Designing a nanobody against a DUF5104 protein

The target is a DUF5104 domain-containing protein from Eubacteriales.

Target sequence: MFSQNSKKDIEDINKQISSFFEFIDGDIQEYSGDCASSSENNNGNKRIELDGMYHISTSKNEYYLNFYMVYKADDVPSDIGLSKIEIATEQTVNRENFMWDTSENGIFVVRE

Starting nanobody, numbered sequentially along the chain: EVQLVESGGGLVQAGGSLRLSCVASGIIFDDHFMAWYRQPPGNERDWVATISSHFPFYADSVKGRFTVSRDNAKNTLYLQMNSLEPEDTATYYCWDKNRDIWGQGTLVTVSS

The predicted pose of the binder on its target:
Amino acid sequence: MFSQNSKKDIEDINKQISSFFEFIDGDIQEYSGDCASSSENNNGNKRIELDGMYHISTSKNEYYLNFYMVYKADDVPSDIGLSKIEIATEQTVNRENFMWDTSENGIFVVRE
Amino acid sequence: EVQLVESGGGLVQAGGSLRLSCVASGIIFDDHFMAWYRQPPGNERDWVATISSHFPFYADSVKGRFTVSRDNAKNTLYLQMNSLEPEDTATYYCWDKNRDIWGQGTLVTVSS
């Protein structure tokens, strides 16, 4: 499920998904990384978020993948779902001025 | 109110070492991702390192020289910087990804 804050991109979502997976070249050989949760309680209203970061090696390239999603949001149910997943080559991640979690629109984002 | 405060910066000769600290207040650390970025003079911020509770990632330029770590009992994120080079001169910032909160920065100057 995708967050409702990204709902305006539904007509684009198929293009985003196609571009995202077409960007990954070769067969996945290894991956490493972690997924972590954080939670808070505000006057009985719970919010649970998940972040993930992975390094992915394929037969042809090296990638970093970064995602953010909201699992539970009692105060703001429209936030629930996958908010953003970004992918970049290792070369892109190591260039000057690289930052994760940009304000770019979309759920499936290729960072070039 | 959540705040991040970096410390440990200073002037050091090339080949030297520094240990930076980032102390969080207003929260209790959990397993969520924390990161270090740096802003060299006249440039934008560059990614340096990211860590969940136990899995670190490094930019290529600092691999083998820098170690990111955290002590959740002390609400503190660390960056151990060894074999410092003049190109490491920058203001170093810690970043709480989930809350999108930055510290004020701590200046590191590496002289030749």

All the structures and binding outcomes that follow come from computation, and none has been measured.

Trial 1. We begin with F57D in the binder's CDR2, where the phenylalanine rests against target residues G33, M53, Y54 and Y64. Predicted affinity falls sharply, so the starting design remains our baseline. The variant cannot be placed reliably on the target. Most likely, a short, charged aspartate is a poor replacement for a ring that covers methionine and tyrosine side chains.

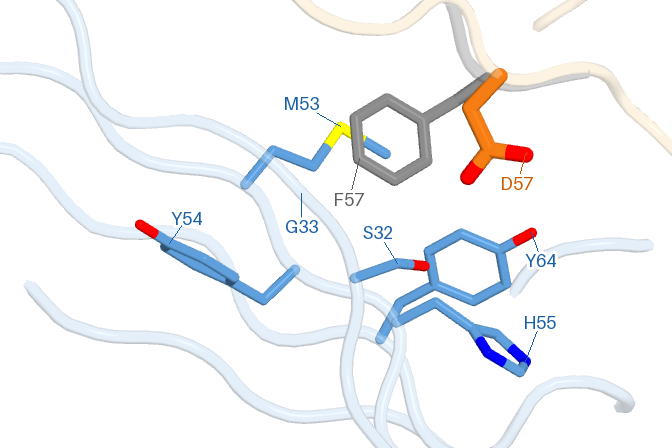
F57D laid onto the baseline pose, with the old side chain gray, the new one orange and target residues, including G33, M53, Y54 and Y64, blue. Dashes in these pictures mark polar contacts in a single prediction; only those that persist from model to model count as bonds in the text.

Trial 2. Next is K97R in CDR3, where the lysine forms a salt bridge with the target's D51 and a hydrogen bond to its N66. The variant is expected to be a stronger binder and becomes the baseline. Arginine keeps the N66 bond and adds one to the backbone of target F67, though the D51 bridge is absent from this model. Elsewhere, binder D31 and N98 gain hydrogen bonds to target S37 and E49, while binder K63 loses its bridge to target E90. Arginine's longer reach and extra hydrogen-bond donors may explain the gain.

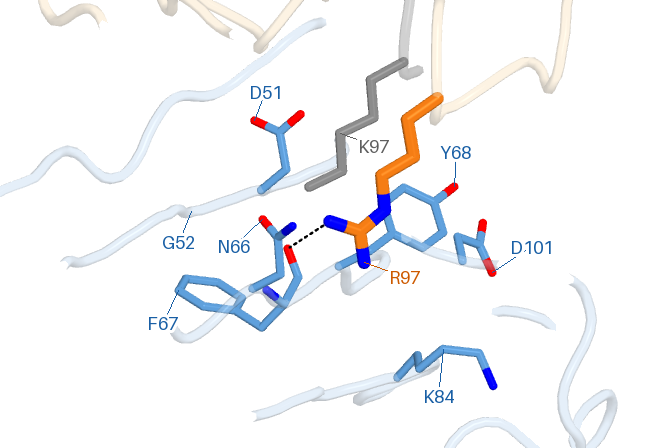
K97R with target residues including D51, N66, F67 and D101.

Trial 3. F55H changes a CDR2 ring that lies along the target strand at S32, G33 and D34. Predicted binding is weaker, and we keep phenylalanine. Histidine touches the same three residues, but the backbone hydrogen bond between binder D31 and target S37 disappears. Perhaps the smaller, more polar ring covers the strand less well in this setting.

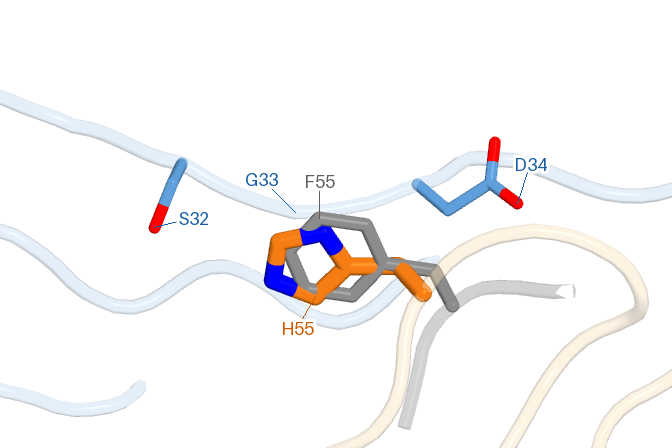
F55H beside target S32, G33 and D34.

Trial 4. In CDR1 we try H32E, replacing a histidine that leans on the target's S38. This substitution is expected to reduce affinity, so it is dropped. Glutamate only grazes target A36, S37 and S38, and binder F33 loses a backbone hydrogen bond to target D51. Added negative charge may be unwelcome so near that aspartate.

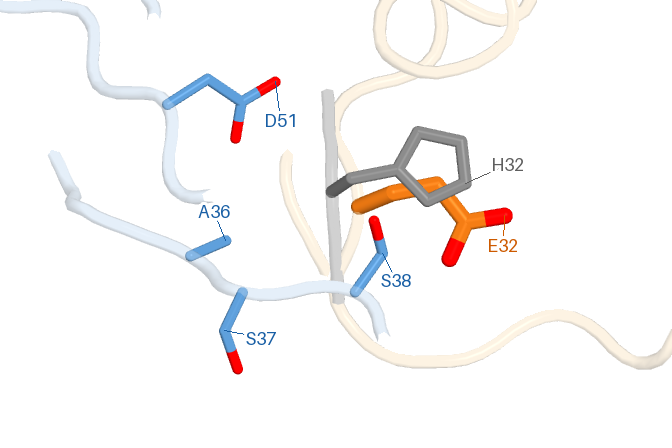
H32E with target A36, S37, S38 and D51.

Trial 5. We return to the phenylalanine over target S32, G33 and D34, this time with F55L. Predicted binding is much weaker, and the baseline stands. No dependable pose emerges. Leucine is hydrophobic too, so the likely issue is shape: a branched side chain cannot lie against the strand as a flat ring does.

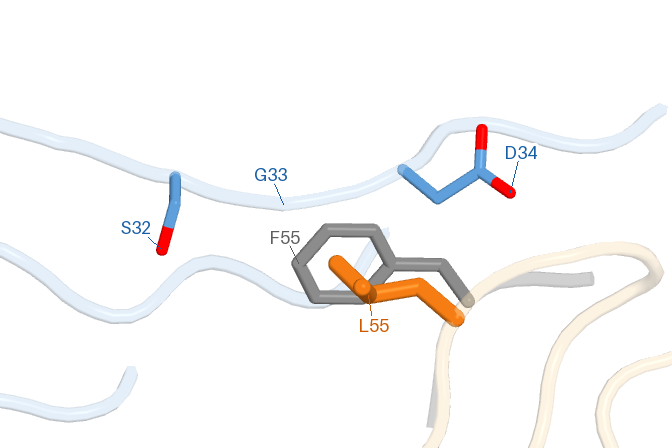
F55L near target S32, G33 and D34.

Trial 6. S52L replaces a CDR2 serine that sits against the target's D34 and hydrogen-bonds to it. Predicted affinity rises, and we carry L52 forward alongside R97. The leucine gives up the hydrogen bond but reaches across target D34, C35, D51, G52 and M53. Its neighbours adjust: binder W47 gains contact with target F98, while binder D31 and H32 lose interactions with target S37 and S38. Filling space between the two target strands appears to be worth more than the serine's polar bond.

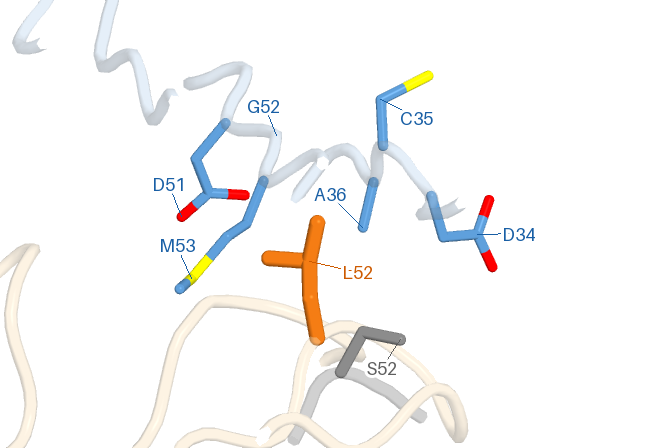
S52L among target D34, C35, A36, D51, G52 and M53.

Trial 7. Now three substitutions come together: F55N, W95K and R97L. Binder F55 covers target S32 to D34, and W95, in CDR3, lies against target W100 and D101. In the current baseline, R97 forms salt bridges with target D51 and D101 as well as its two hydrogen bonds. This combination is expected to be a far weaker binder and is set aside. It finds no convincing position on the target. Losing two aromatic rings and a network of polar bonds could all contribute, and this trial cannot separate them.

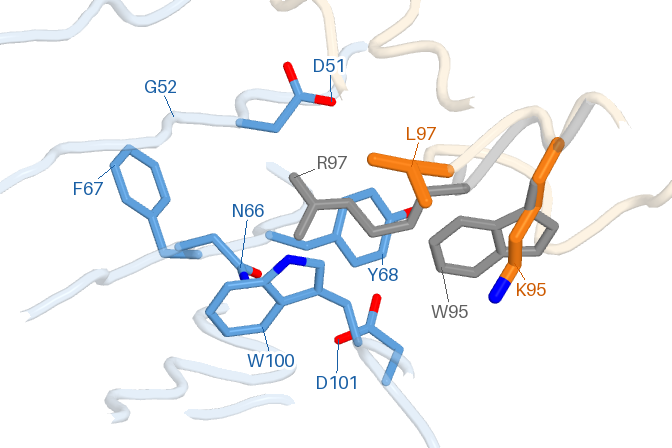
R97L and W95K laid onto the baseline pose, with target residues including D51, N66, F67, W100 and D101.

Trial 8. L52F, S53A and F57H all fall in CDR2. Binder L52 sits between the target strands, S53 just brushes target D34, and F57 covers the patch around target M53 and Y54. Together they are expected to reduce affinity greatly, and none is kept. The model settles on no reliable complex. Phenylalanine may crowd position 52, or histidine may be too polar for 57, but neither is tested alone.

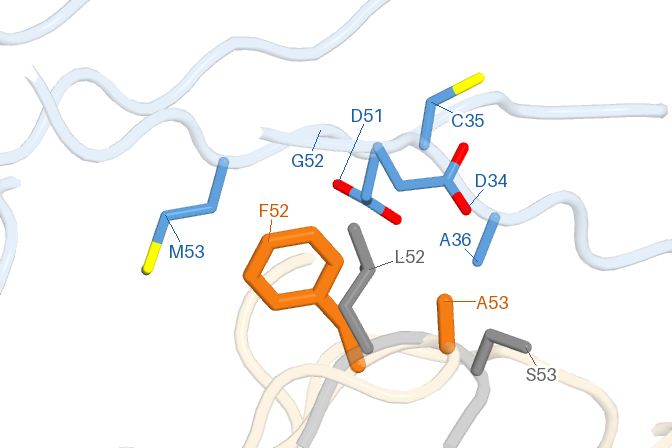
L52F and S53A with target residues including D34, C35, D51 and M53.

Trial 9. F55H comes up again, now with leucine at binder position 52 and the phenylalanine still lying on target S32, G33 and D34. Predicted affinity is about the same, so the baseline does not change. Histidine contacts S32 and G33 but no longer D34. The contacts do not explain the difference from trial 3, but the comparison suggests that a substitution's cost depends on its surroundings.

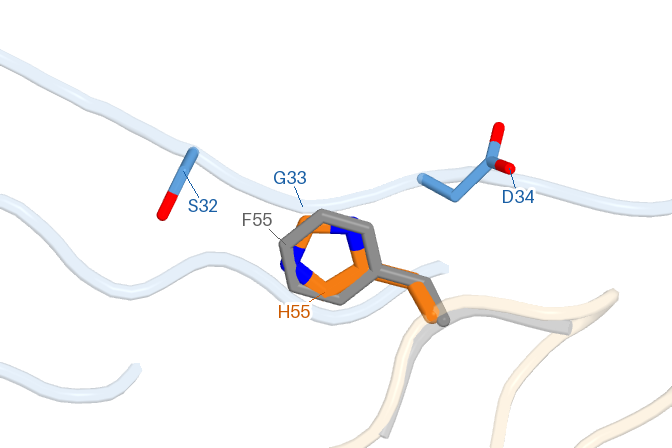
F55H in the L52 background, beside target S32, G33 and D34.

Trial 10. Here R97L is made alone, at the arginine that engages target D51, D101, N66 and the F67 backbone. Predicted affinity falls steeply, and arginine stays. There is no trustworthy pose to inspect. Leucine offers neither positive charge nor side-chain hydrogen bonds, which this acidic, polar site seems to need. This substitution could by itself account for the outcome of trial 7.

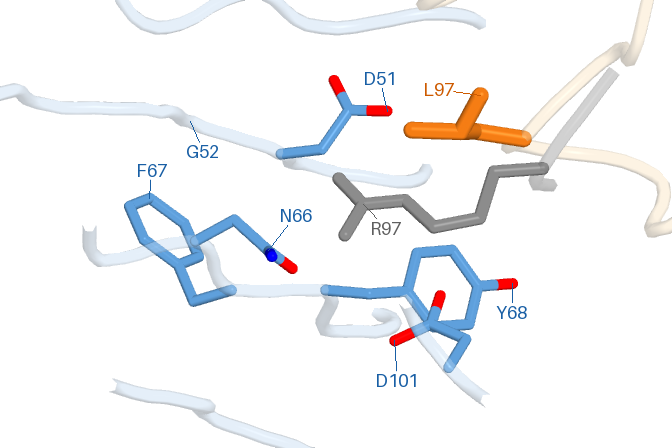
R97L laid onto the baseline pose, with target residues including D51, N66, F67 and D101.

Trial 11. W95M replaces the CDR3 tryptophan that meets the target's W100 and D101. The result is expected to be a much weaker binder, so we retain tryptophan. Methionine makes no lasting contact with the target, and binder Y37, F33 and D46 lose interactions with target W100, D51 and E96, respectively. The broad, rigid indole probably supports this part of the interface in a way that a thin, flexible chain cannot.

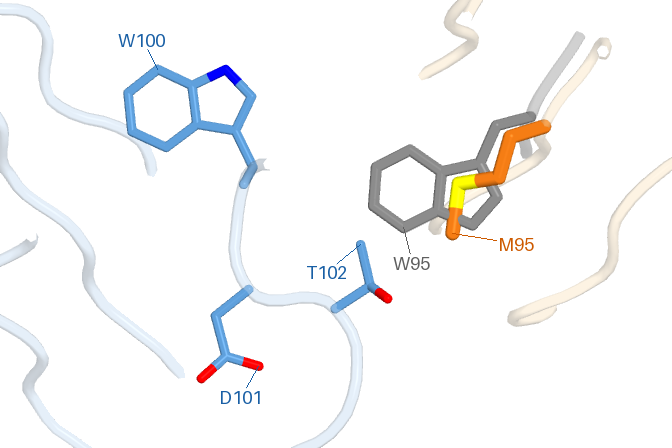
W95M near target W100, D101 and T102.

Trial 12. S53G removes a CDR2 side chain that has only glancing contact with target D34. Predicted binding is essentially unchanged, and the substitution is not adopted. Glycine lightly touches target A36, and the backbone hydrogen bond from binder F33 to target D51 is lost. Apparently neither that bond nor the serine contributes much.

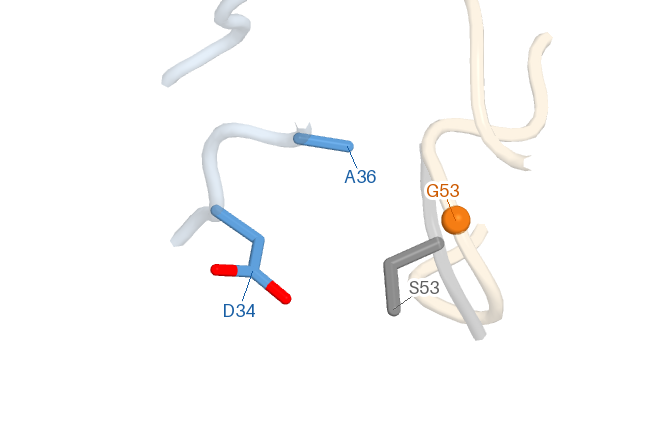
S53G with target D34 and A36.

Trial 13. F55Y adds a hydroxyl to the ring lying over target S32, G33 and D34. It is expected to leave affinity roughly where it is, so phenylalanine remains in the baseline. Tyrosine preserves all three contacts and hydrogen-bonds to S32, while binder F33 again loses its bond to target D51. The flat ring seems to be what counts, and an extra hydrogen bond need not bring a net gain.

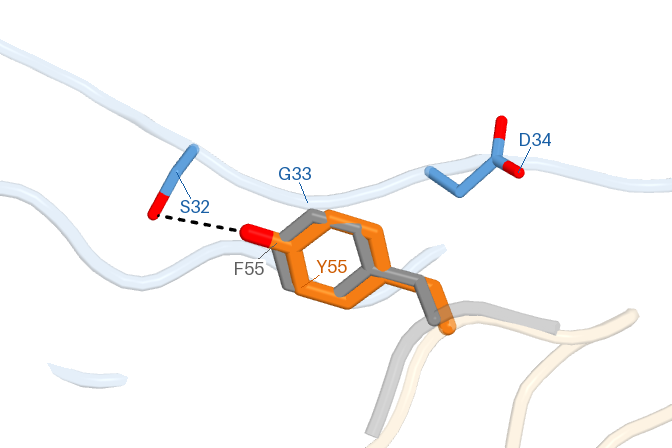
F55Y beside target S32, G33 and D34.

Trial 14. N98R changes a CDR3 asparagine that hydrogen-bonds to target E49 and D51 and rests on target Y68. Predicted affinity holds about steady, and we stay with asparagine. Arginine forms salt bridges with target E40 and E49 and keeps the Y68 contact, but gives up the D51 bond. This looks like an even exchange of polar interactions.

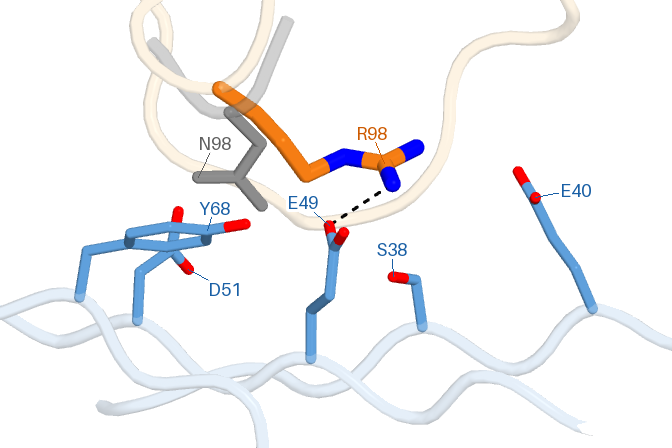
N98R with target residues including E40, E49, D51 and Y68.

Trial 15. We combine T50H, F57N and N98R. In CDR2, T50 touches target M53 and F57 covers target G33, M53, Y54 and Y64, while N98 in CDR3 bonds to target E49 and D51. Predicted binding is far weaker, leaving the baseline in place. The variant has no well-defined pose. Since N98R alone makes little difference, suspicion falls on the two substitutions around the target's M53, separately or together.

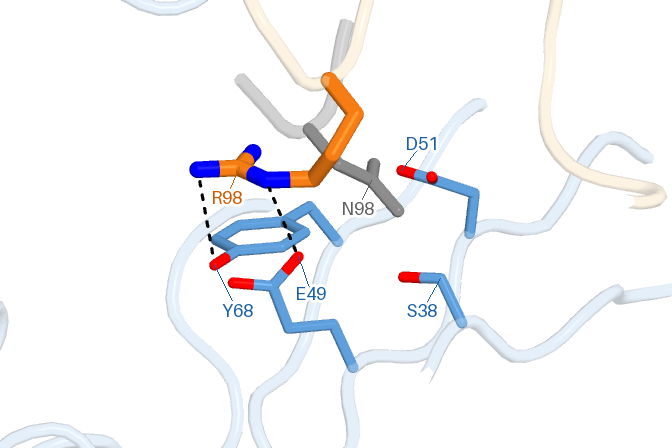
N98R from this combination, with target S38, E49, D51 and Y68.

Trial 16. This trial brings together D30Q and F33L in CDR1 with A59I in CDR2. Binder D30 touches target S38 and hydrogen-bonds to the S39 backbone, F33 contacts target D51, M53, N66 and W100, and A59 skims target N94. The set is expected to enhance affinity and becomes the baseline. Q30 has no persistent target contact, L33 touches only D51, and I59 merely brushes target V93 and N94. Binder D31 picks up target S38, but several other contacts vanish, so the contacts do not explain the gain. Removing a negative charge near an acidic surface might help, but we cannot credit any one substitution.

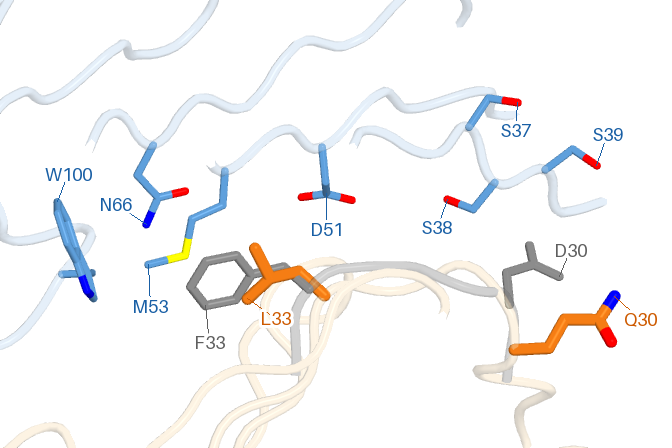
F33L and D30Q with target residues including S38, S39, D51, M53 and W100.

That last baseline is the best design overall. It carries D30Q, F33L, S52L, A59I and K97R, has a confidently modelled interface, and is expected to be a far stronger binder than the starting nanobody.

Final sequence: EVQLVESGGGLVQAGGSLRLSCVASGIIFQDHLMAWYRQPPGNERDWVATILSHFPFYIDSVKGRFTVSRDNAKNTLYLQMNSLEPEDTATYYCWDRNRDIWGQGTLVTVSS

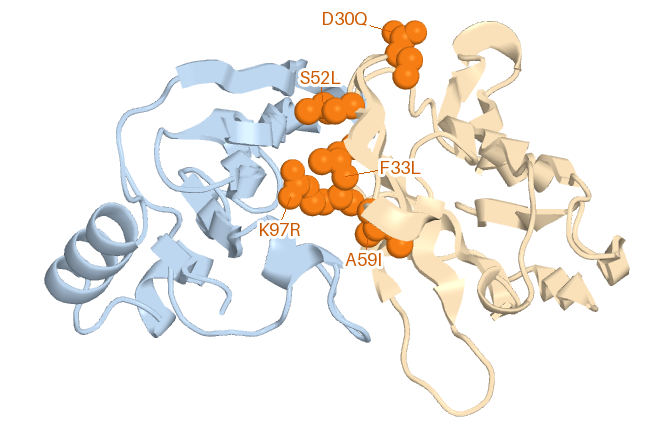
The final complex, with the target pale blue, the binder pale orange and the side chains that differ from the start as orange spheres.

So what does this target want? In CDR3, the predictions favor arginine at binder position 97, offering charge and hydrogen bonds to the site around target D51, N66, F67 and D101. They also favor tryptophan at 95, next to target D101. Position 98 accepts either asparagine or arginine facing the target's acidic residues.

In CDR2, they favor hydrophobic cover for the target strands: leucine at 52, phenylalanine at 57 over target M53, Y54 and Y64, and a flat ring at 55. Phenylalanine and tyrosine serve equally there, while histidine depends on context. Position 53 tolerates glycine. Q30, L33 and I59 are supported only as a group.

The binder's framework also forms part of the modelled interface. Y37, residues 44 to 47 and W102 meet the target loop from E96 to W100, while D60 and K63 engage the target helix at N94 and E90. These positions are never varied, so their preferences remain untested.

Finally, the predictions argue against acidic residues at binder positions 32 and 57, against exchanging the rings at 55 and 95 for aliphatic chains, and against a nonpolar side chain at 97.